Engineer: The target is a DUF6916 family protein from Tistrella mobilis, possibly a single domain of it: MQPDTRTFAIPSASDFESALGTTFVVPGETPDAPIEILTLRRVERRKPSPPAFAEHFSLILRGSRTDVSIDPQMVLLEHETLGVLHLFMSPFGLTPEGLVRYQIVFA

The starting binder is this antibody Fv, numbered sequentially along each chain: VH: QVQLQESGPGLVKPSQTLSLTCSFSGFSSSSSYYGLGWIRQPSGKGLEWLAHIRWSGTTYYNPSLKSRLTISKDTSKNQVSLKITSVTAADTAVYFCARGAGIFFYFADWGQGTLVTVSS VL: DIQMTQSTSSLSASVGDRVTITCRASQDIGLAVSWYQQKPGKAVKLLIYYLDRLRSGVPSRFSGSGSGTDYTLTISSLQQEDFATYFCLQHLRPRPTFGQGTKLEIK

Co-folded model of the target and the binder:
């Protein structure tokens, strides 16, 4: 698989922690409606294991729809302060209200 | 069906204020991330972005126009307006309104444009 | 400001040709590029957004690619209706900026 050279500098765990409670828009095929509007609920930090010294953390995001679950895939995310991100995201459960929980893992 | 229609004065004298209105239909004005922008094109030249307003009310302006621009919306009338003060011949152009998408704007749908000539 | 440069102002081609139109950004803009078609007397039409996403209703012969600072619009088999002026746009940061345009003319 070729490296994805379209990726910008990825925000740090601290950058995402500053965005807790804010929304990330997943754009749809038309400008009329996004596929989802996600809320950043948690940033889970882990200590890196040698030989990798990059930050290890995960984002936990909550969907806003009960009728949509986004399959594991690369998604575009639009955020007012973090800009445009293109990250692998997967569903991993539901809230008690039936909203999908999503995870993005940074190794 | 998305529709955008620009309306303007056609001819404006130098030093006056140019007022443009975009009337729109066929899409929602409730999403806080989306909105309308204005782009102009002088005859035989490229496209220049002027301003954008999100439905949240947040405004963005081309800094090269030195605060001569004011963009506003009236969502009850499905209209967005642009004013340009102290116009000169350099402001002669076709003016487009366009439906903006994305966080810092690509333009999904465009009006046909309205020609504004600045002349004595 | 991020500048977009289309160094070729005019390009001649025949129906059936594979045509490439290029755009260079003054810095890495990742996925935040879109492509537009302008014909005299017609509304400007969005073809491609977020690098390679084809707008609904746009023929599949149009495609976008690129990375870093170099971006390309490709028409795989040119049709009579494709003779027009093509613009790129960066939409990574305010102010969004257009390339100068490339006019595609019949040979």
């Amino acid at each position: 698989m070729q490296p994805d050279t379209r990726t910008f500098a990825i925000p740090s765990a601290s950058d995402f922690e500053s965005a807790l409670g804010t929304t990330f828009v997943v754009p749809g095929e038309t400008p009329d409606a996004p596929i989802e509007i996600l809320t950043l609920r948690r940033v889970e930090r882990r200590k890196p294991s040698p030989p990798a010294f990059a930050e290890h953390f995960s984002l936990i995001l909550r969907g806003s729809r009960t009728d949509v679950s986004i399959d594991p895939q690369m998604v575009l995310l639009e955020h007012e302060t973090l800009g445009v991100l293109h990250l692998f995201m997967s569903p991993f459960g539901l809230t008690p209200e039936g909203l999908v929980r999503y995870q993005i893992v940074f190794a | 069906q998305v529709q955008l229609q620009e309306s303007g004065p056609g001819l404006v004298k130098p030093s006056q204020t140019l007022s443009l209105t975009c009337s729109f239909s066929g899409f929602s004005s409730s999403s806080s991330y989306y909105g309308l922008g204005w782009i102009r094109q002088p005859s035989g030249k490229g496209l220049e972005w002027l301003a954008h307003i999100r439905w949240s009310g947040t405004t963005y302006y081309n800094p090269s126009l030195k605060s001569r621009l004011t963009i506003s919306k009236d969502t009850s009338k499905n209209q967005v307006s642009l004013k340009i003060t102290s116009v000169t011949a350099a402001d002669t152009a076709v003016y487009f309104c366009a439906r903006g998408a994305g966080i810092f704007f690509y333009f999904a749908d465009w009006g046909q444009g309205t020609l504004v000539t600045v002349s004595s | 400001d991020i500048q977009m440069t289309q160094s070729t102002s005019s390009l001649s081609a025949s129906v059936g040709d594979r045509v490439t139109i290029t755009c260079r950004a003054s810095q890495d803009i990742g996925l935040a590029v879109s492509w537009y078609q302008q014909k005299p007397g017609k509304a400007v039409k969005l073809l491609i957004y977020y690098l390679d996403r084809l707008r609904s209703g746009v023929p599949s012969r149009f495609s976008g690619s690129g990375s870093g600072t170099d971006y390309t619009l490709t028409i795989s088999s040119l049709q009579q209706e494709d003779f027009a002026t093509y613009f790129c746009l960066q939409h990574l940061r305010p102010r969004p900026t257009f390339g100068q345009g490339t006019k595609l003319e019949i040979k």

How does it sit?

Analyst: The structures and binding outcomes here are predictions, with no measured affinities behind them. Heavy-chain Ile103 lies along the target's Glu78, His79 and Glu80, while heavy-chain Arg54 and Arg99 form salt bridges with its Glu80 and Asp32, respectively. Light-chain Tyr50 rests against target Pro27, Leu76 and Val84 and hydrogen-bonds to Glu78. Light-chain Leu92 meets target Phe8.

Engineer: The first round puts asparagine in place of heavy-chain Arg54 and alanine in place of heavy-chain Phe104. What happens?

Analyst: The pair is favored by the calculation and becomes the current lead. Asn54 replaces the salt bridge to target Glu80 with a hydrogen bond, and Ala104 sits against target Glu78, where the phenylalanine only grazed Glu80. Heavy-chain Thr58 and Tyr60 gain hydrogen bonds to target Glu80, and light-chain Leu92 pairs backbones with target Val84. Removing bulk may allow closer seating, though neither substitution is tested alone.

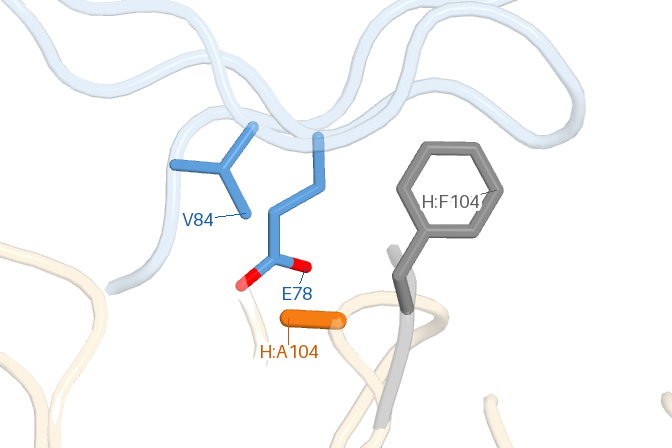
Alanine in place of heavy-chain Phe104 is shown near target Glu78 and Val84, with the old side chain gray, the new one orange and target residues blue. In every panel, a dashed line is a polar contact in that particular model; the text counts only contacts that most of the models share.

Engineer: And asparagine in place of heavy-chain Tyr106?

Analyst: It is predicted to be harmless, with no gain, so the lead stays. The tyrosine only brushes target Pro31 and Glu78, and asparagine makes no lasting contact. The ring appears to contribute little.

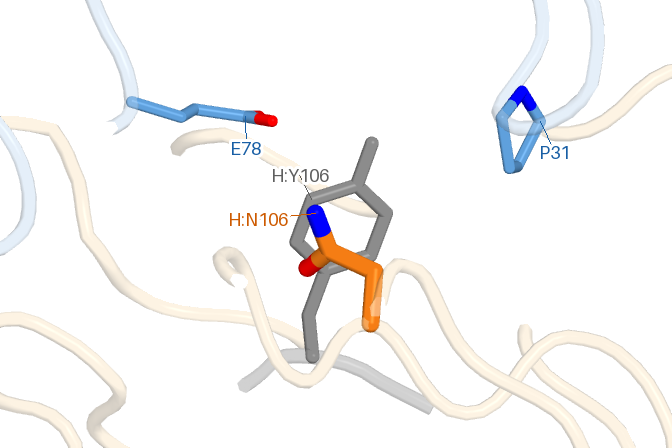
Asparagine in place of heavy-chain Tyr106 is shown with target Pro31 and Glu78.

Engineer: What about glutamine in place of light-chain Tyr50?

Analyst: The calculation strongly disfavors it, and it is dropped. Glutamine reaches the backbone of target Pro27 and still touches Leu76, but gives up Val84 and the hydrogen bond to Glu78. The pose moves, and heavy-chain hydrogen bonds to target Glu80 disappear. Tyrosine probably suits this spot because its ring covers nonpolar residues while its hydroxyl can meet the acid.

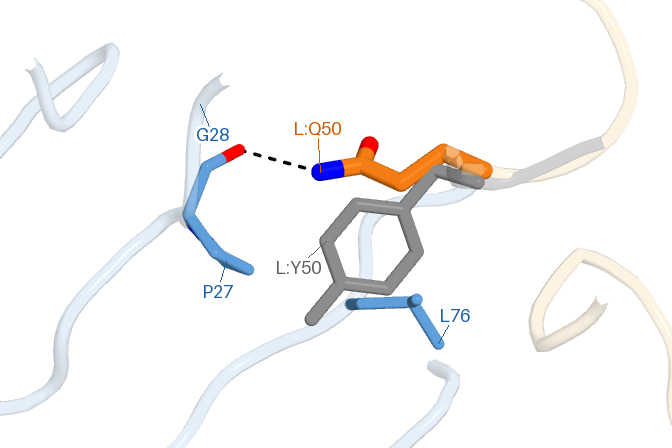
Glutamine in place of light-chain Tyr50 is shown with target Pro27, Gly28 and Leu76.

Engineer: Next comes lysine in place of heavy-chain Ile103, with tyrosine in place of light-chain Arg53.

Analyst: Together they are predicted to be very harmful and are discarded. Ile103 lies along target Glu78 to Glu80, while Arg53 skims target Pro27, Gly28 and Leu76. The variant has no reliable pose, so its contacts cannot explain the result. A lysine beside glutamates sounds attractive, but burying its charge could be costly, and the tyrosine may also be responsible.

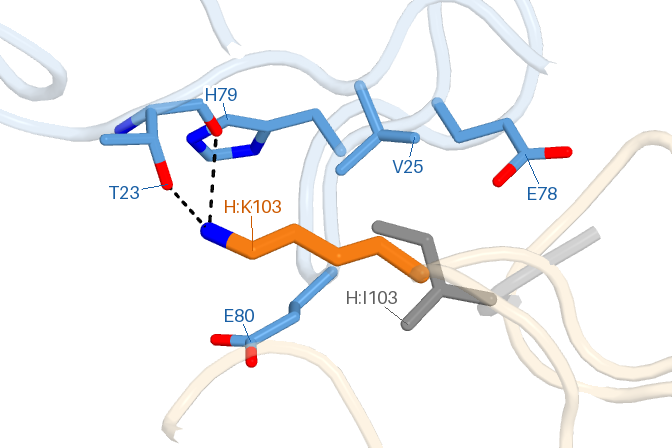
Lysine in place of heavy-chain Ile103 is shown with target Thr23, Val25, Glu78, His79 and Glu80.

Engineer: How about glutamate in place of heavy-chain Tyr33 and valine in place of heavy-chain Ile103?

Analyst: The calculation is indifferent, and the lead is unchanged. Valine keeps isoleucine's contacts with target Glu78 to Glu80. Glu33 meets target Pro34, whereas the lead's tyrosine hardly reaches Val25. Heavy-chain Asn54, Thr58 and Tyr60 lose their hydrogen bonds to target Glu80, which suggests those bonds are dispensable.

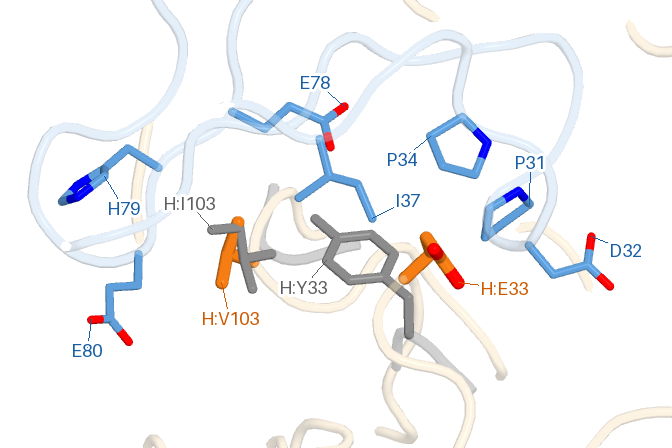
Valine in place of heavy-chain Ile103 and glutamate in place of heavy-chain Tyr33 are shown with target Pro31, Asp32, Pro34 and Glu78 to Glu80.

Engineer: Then threonine in place of heavy-chain Ile103, and serine in place of light-chain Gln27?

Analyst: This round is predicted to be harmless but is not adopted. Threonine, branched like isoleucine, keeps target His79 and Glu80 while losing Glu78. Ser27 touches target Thr5, where glutamine touched Phe8. Position 103 seems to tolerate a smaller, uncharged side chain.

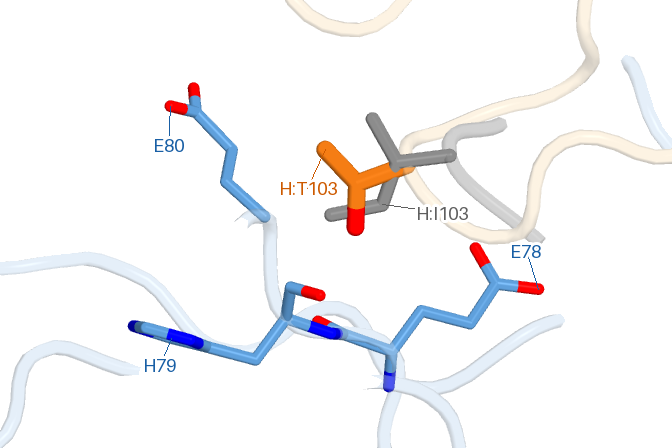
Threonine in place of heavy-chain Ile103 is shown with target Glu78, His79 and Glu80.

Engineer: What does asparagine in place of light-chain Arg55 do?

Analyst: Predicted binding hardly changes, so the lead stands. The shorter side chain nearly loses target Pro31, but heavy-chain Tyr106 settles against that proline and may compensate.

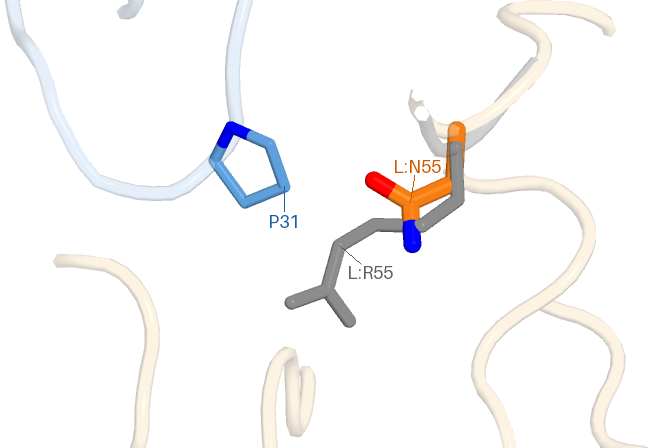
Asparagine in place of light-chain Arg55 is shown with target Pro31.

Engineer: And phenylalanine in place of heavy-chain Tyr33, with isoleucine in place of light-chain Tyr50?

Analyst: That combination is heavily disfavored by the calculation and set aside. No dependable pose emerges, so new contacts are unknown. Tyr33 is marginal in the lead, whereas Tyr50 spans target Pro27, Leu76, Glu78 and Val84. Isoleucine has neither ring nor hydroxyl, making it the likelier cause given the glutamine result, though this round cannot separate the substitutions.

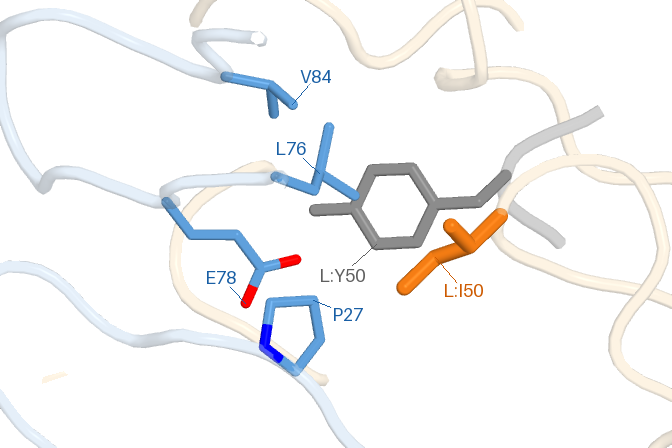
Isoleucine in place of light-chain Tyr50 is shown with target Pro27, Leu76, Glu78 and Val84.

Engineer: What of tyrosine in place of heavy-chain Thr58, with serine in place of light-chain Gln27?

Analyst: They come out neutral in the calculation and are not kept. Tyr58 lies against target Glu80 and Thr81, perhaps making up for threonine's lost hydrogen bond to Glu80. Ser27 gives up target Phe8 and only grazes Thr7.

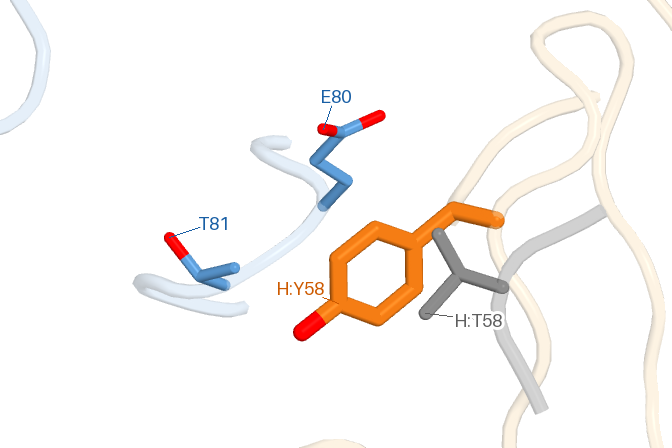
Tyrosine in place of heavy-chain Thr58 is shown with target Glu80 and Thr81.

Engineer: Now glycine in place of heavy-chain Tyr33, and arginine back in place of heavy-chain Asn54?

Analyst: The pair is predicted to be harmless, leaving the lead as it is. Glycine loses only a faint contact with target Val25. Arginine leans on target Glu80 without asparagine's hydrogen bond or its own original salt bridge. This hints that Ala104 matters more to the first round's gain, though the accompanying glycine clouds the comparison.

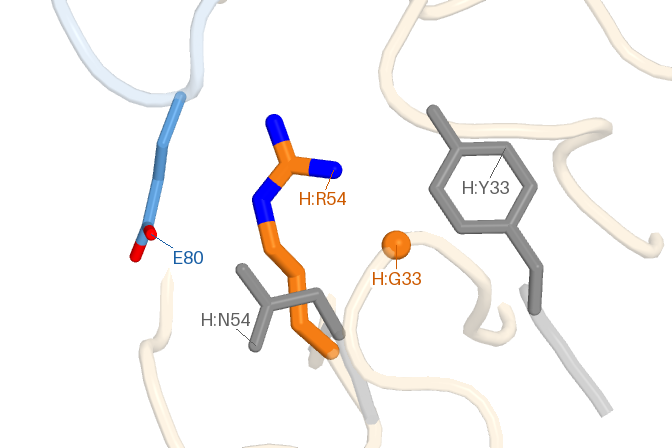
Glycine in place of heavy-chain Tyr33 and arginine in place of heavy-chain Asn54 are shown with target Glu80.

Engineer: How do leucine in place of light-chain Gln27 and histidine in place of light-chain Arg93 fare?

Analyst: The calculation has no preference, so neither is carried forward. Leucine keeps glutamine's contact with target Phe8. Arg93 hydrogen-bonds to the backbone of target Ala9 and Leu82, while histidine rests against Phe8 and Gly83. Packing may offset the lost bonds.

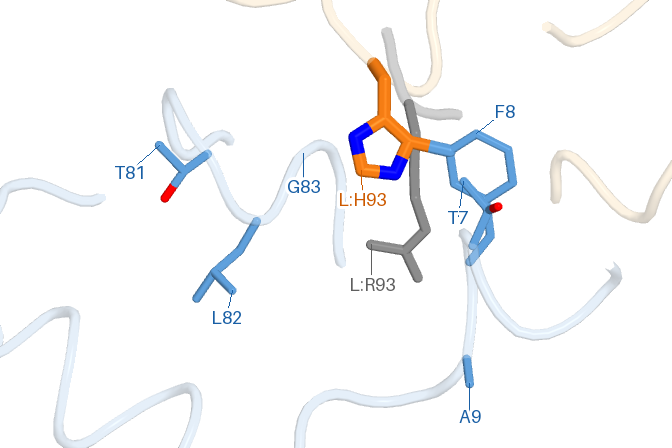
Histidine in place of light-chain Arg93 is shown with target Thr7 to Ala9 and Thr81 to Gly83.

Engineer: And phenylalanine in place of heavy-chain Arg99?

Analyst: It is predicted to be harmless, and the lead holds. The salt bridge to target Asp32 vanishes, and the ring finds no stable partner. Salt bridges on loops often add little because water competes for both charges, which may apply here.

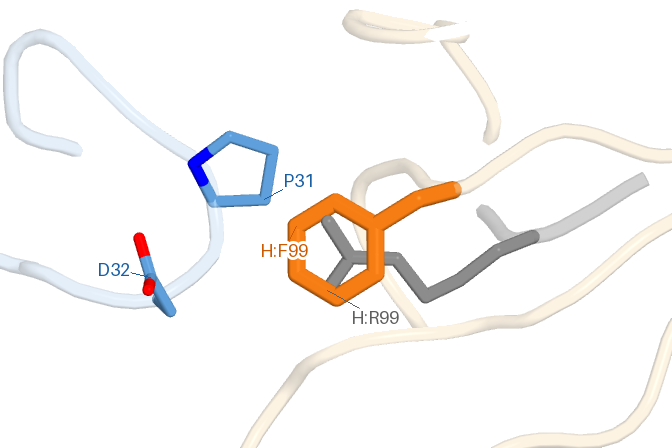
Phenylalanine in place of heavy-chain Arg99 is shown with target Pro31 and Asp32.

Engineer: What about phenylalanine in place of heavy-chain Ile103?

Analyst: The calculation favors it, and it joins the current lead. Phenylalanine keeps the contacts with target Glu78 to Glu80, extends to Thr23 and Val25, and adds a backbone hydrogen bond with Glu78. As the only substitution, it earns the credit. The ring probably covers strand surface that isoleucine, valine and threonine cannot reach.

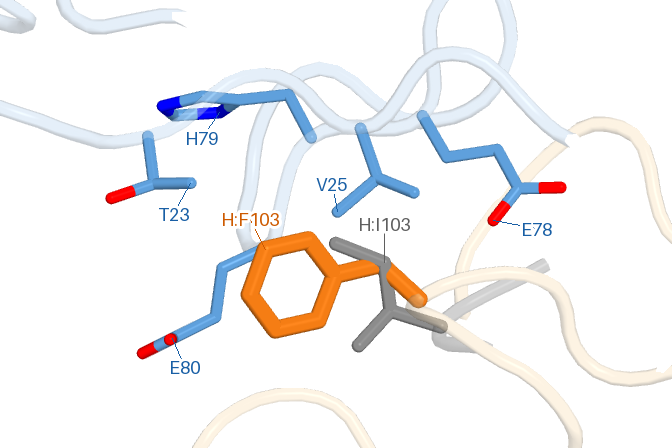
Phenylalanine in place of heavy-chain Ile103 is shown with target Thr23, Val25, Glu78, His79 and Glu80.

Engineer: Next is arginine in place of heavy-chain Tyr33, with proline in place of light-chain Arg93.

Analyst: This is predicted to be harmful and is dropped. In the current lead, Tyr33 lies against target Val25 and Ile37, while arginine hydrogen-bonds to Thr23. Proline touches target Val84 but cannot donate Arg93's hydrogen bond to the Ala9 backbone. The binder shifts, and heavy-chain Phe103 loses target Thr23. Both positions tolerate other replacements, so the new charge or proline's rigidity may be the trouble.

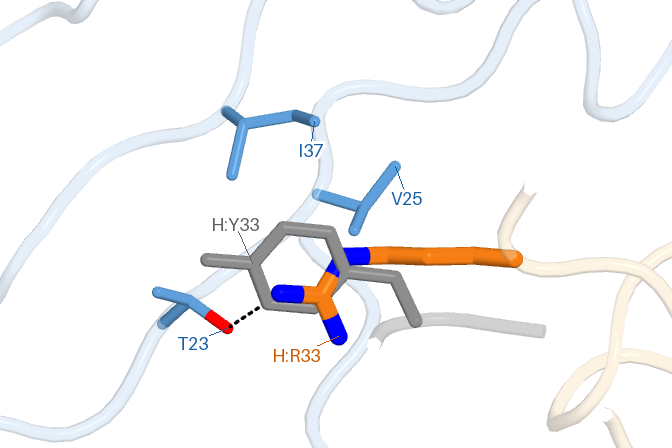
Arginine in place of heavy-chain Tyr33 is shown with target Thr23, Val25 and Ile37.

Engineer: And leucine in place of heavy-chain Tyr34, with proline in place of heavy-chain Ala104?

Analyst: They are disfavored by the calculation, so the lead stays. Leucine loses tyrosine's hydrogen bond to the backbone of target Asp32. Proline meets target Gly83 and Val84, where alanine met Glu78, and neighboring heavy-chain Phe103 loses target Thr23. Proline may distort the loop, but either substitution could account for the decline.

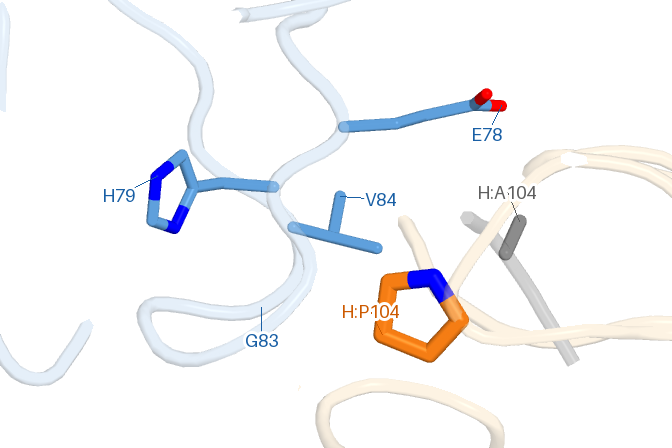
Proline in place of heavy-chain Ala104 is shown with target Glu78, His79, Gly83 and Val84.

Engineer: What happens with phenylalanine in place of light-chain His91 and isoleucine in place of light-chain Leu92?

Analyst: The pair is predicted to be helpful and enters the current lead. Phe91 presses against target Val84, which histidine hardly reached. Ile92 retains leucine's packing and backbone pairing with target Val84 and adds Phe8. Better coverage of these nonpolar residues plausibly outweighs some hydrogen bonds lost on the heavy chain, though the credit cannot be divided.

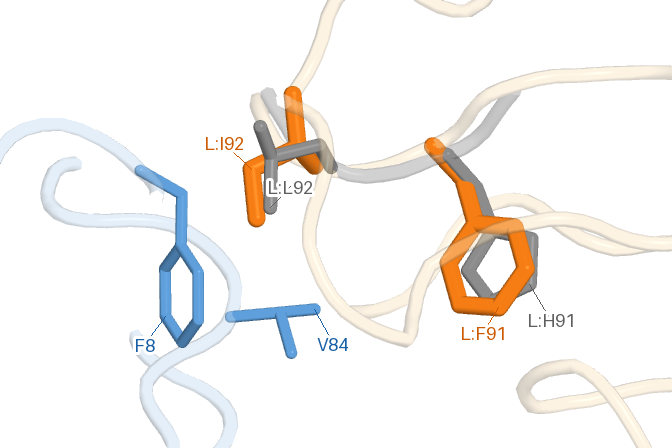
Isoleucine in place of light-chain Leu92 and phenylalanine in place of light-chain His91 are shown with target Phe8 and Val84.

Engineer: And methionine in place of heavy-chain Ala101, with serine in place of light-chain Ile92?

Analyst: The calculation disfavors them by a wide margin, and neither is kept. Methionine retains target Pro31 and adds Asp32. Serine preserves the backbone pairing with target Val84 but loses the side-chain packing on Val84 and Phe8. That lost coverage is the likelier cause, although methionine's bulk cannot be excluded.

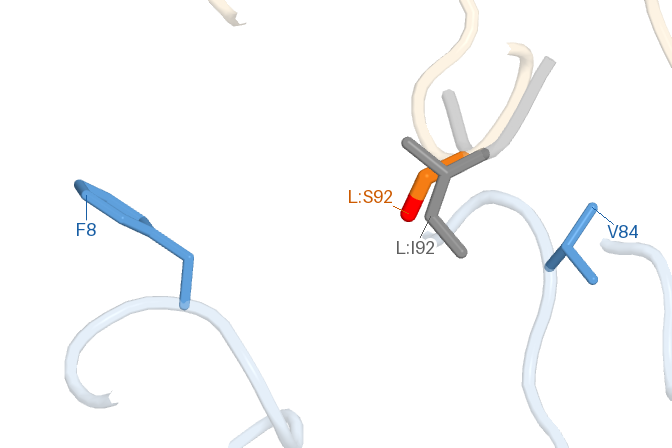
Serine in place of light-chain Ile92 is shown with target Phe8 and Val84.

Engineer: Which design comes out best overall?

Analyst: The one carrying heavy-chain Asn54, Phe103 and Ala104 with light-chain Phe91 and Ile92. It is strongly favored over the start, with a confidently predicted interface: VH: QVQLQESGPGLVKPSQTLSLTCSFSGFSSSSSYYGLGWIRQPSGKGLEWLAHINWSGTTYYNPSLKSRLTISKDTSKNQVSLKITSVTAADTAVYFCARGAGFAFYFADWGQGTLVTVSS VL: DIQMTQSTSSLSASVGDRVTITCRASQDIGLAVSWYQQKPGKAVKLLIYYLDRLRSGVPSRFSGSGSGTDYTLTISSLQQEDFATYFCLQFIRPRPTFGQGTKLEIK

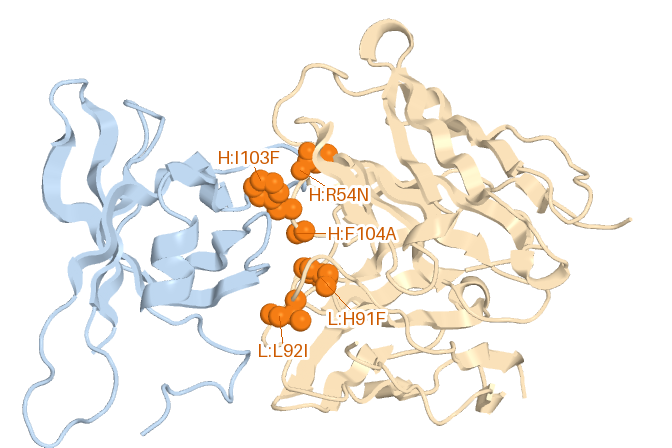
The final complex is shown with the target pale blue, the binder pale orange and side chains that differ from the start as orange spheres.

Engineer: So what does this target want from a binder?

Analyst: The predictions favor uncharged packing across its strands. Heavy-chain position 103 does best with phenylalanine, spanning target Thr23, Val25 and Glu78 to Glu80, with a small alanine next door at 104. Light-chain position 50 prefers tyrosine, covering target Pro27, Leu76 and Val84 while hydrogen-bonding to Glu78. Light-chain positions 91 and 92 suit hydrophobic side chains around target Val84 and Phe8, with the backbone pairing to Val84 preserved.

Despite the site's acidic residues, salt bridges to target Asp32 and Glu80 appear optional. The calculation argues against replacing light-chain Tyr50. On weaker evidence from paired substitutions, it also discourages serine at light-chain 92, lysine at heavy-chain 103, arginine at heavy-chain 33, and proline at heavy-chain 104 or light-chain 93.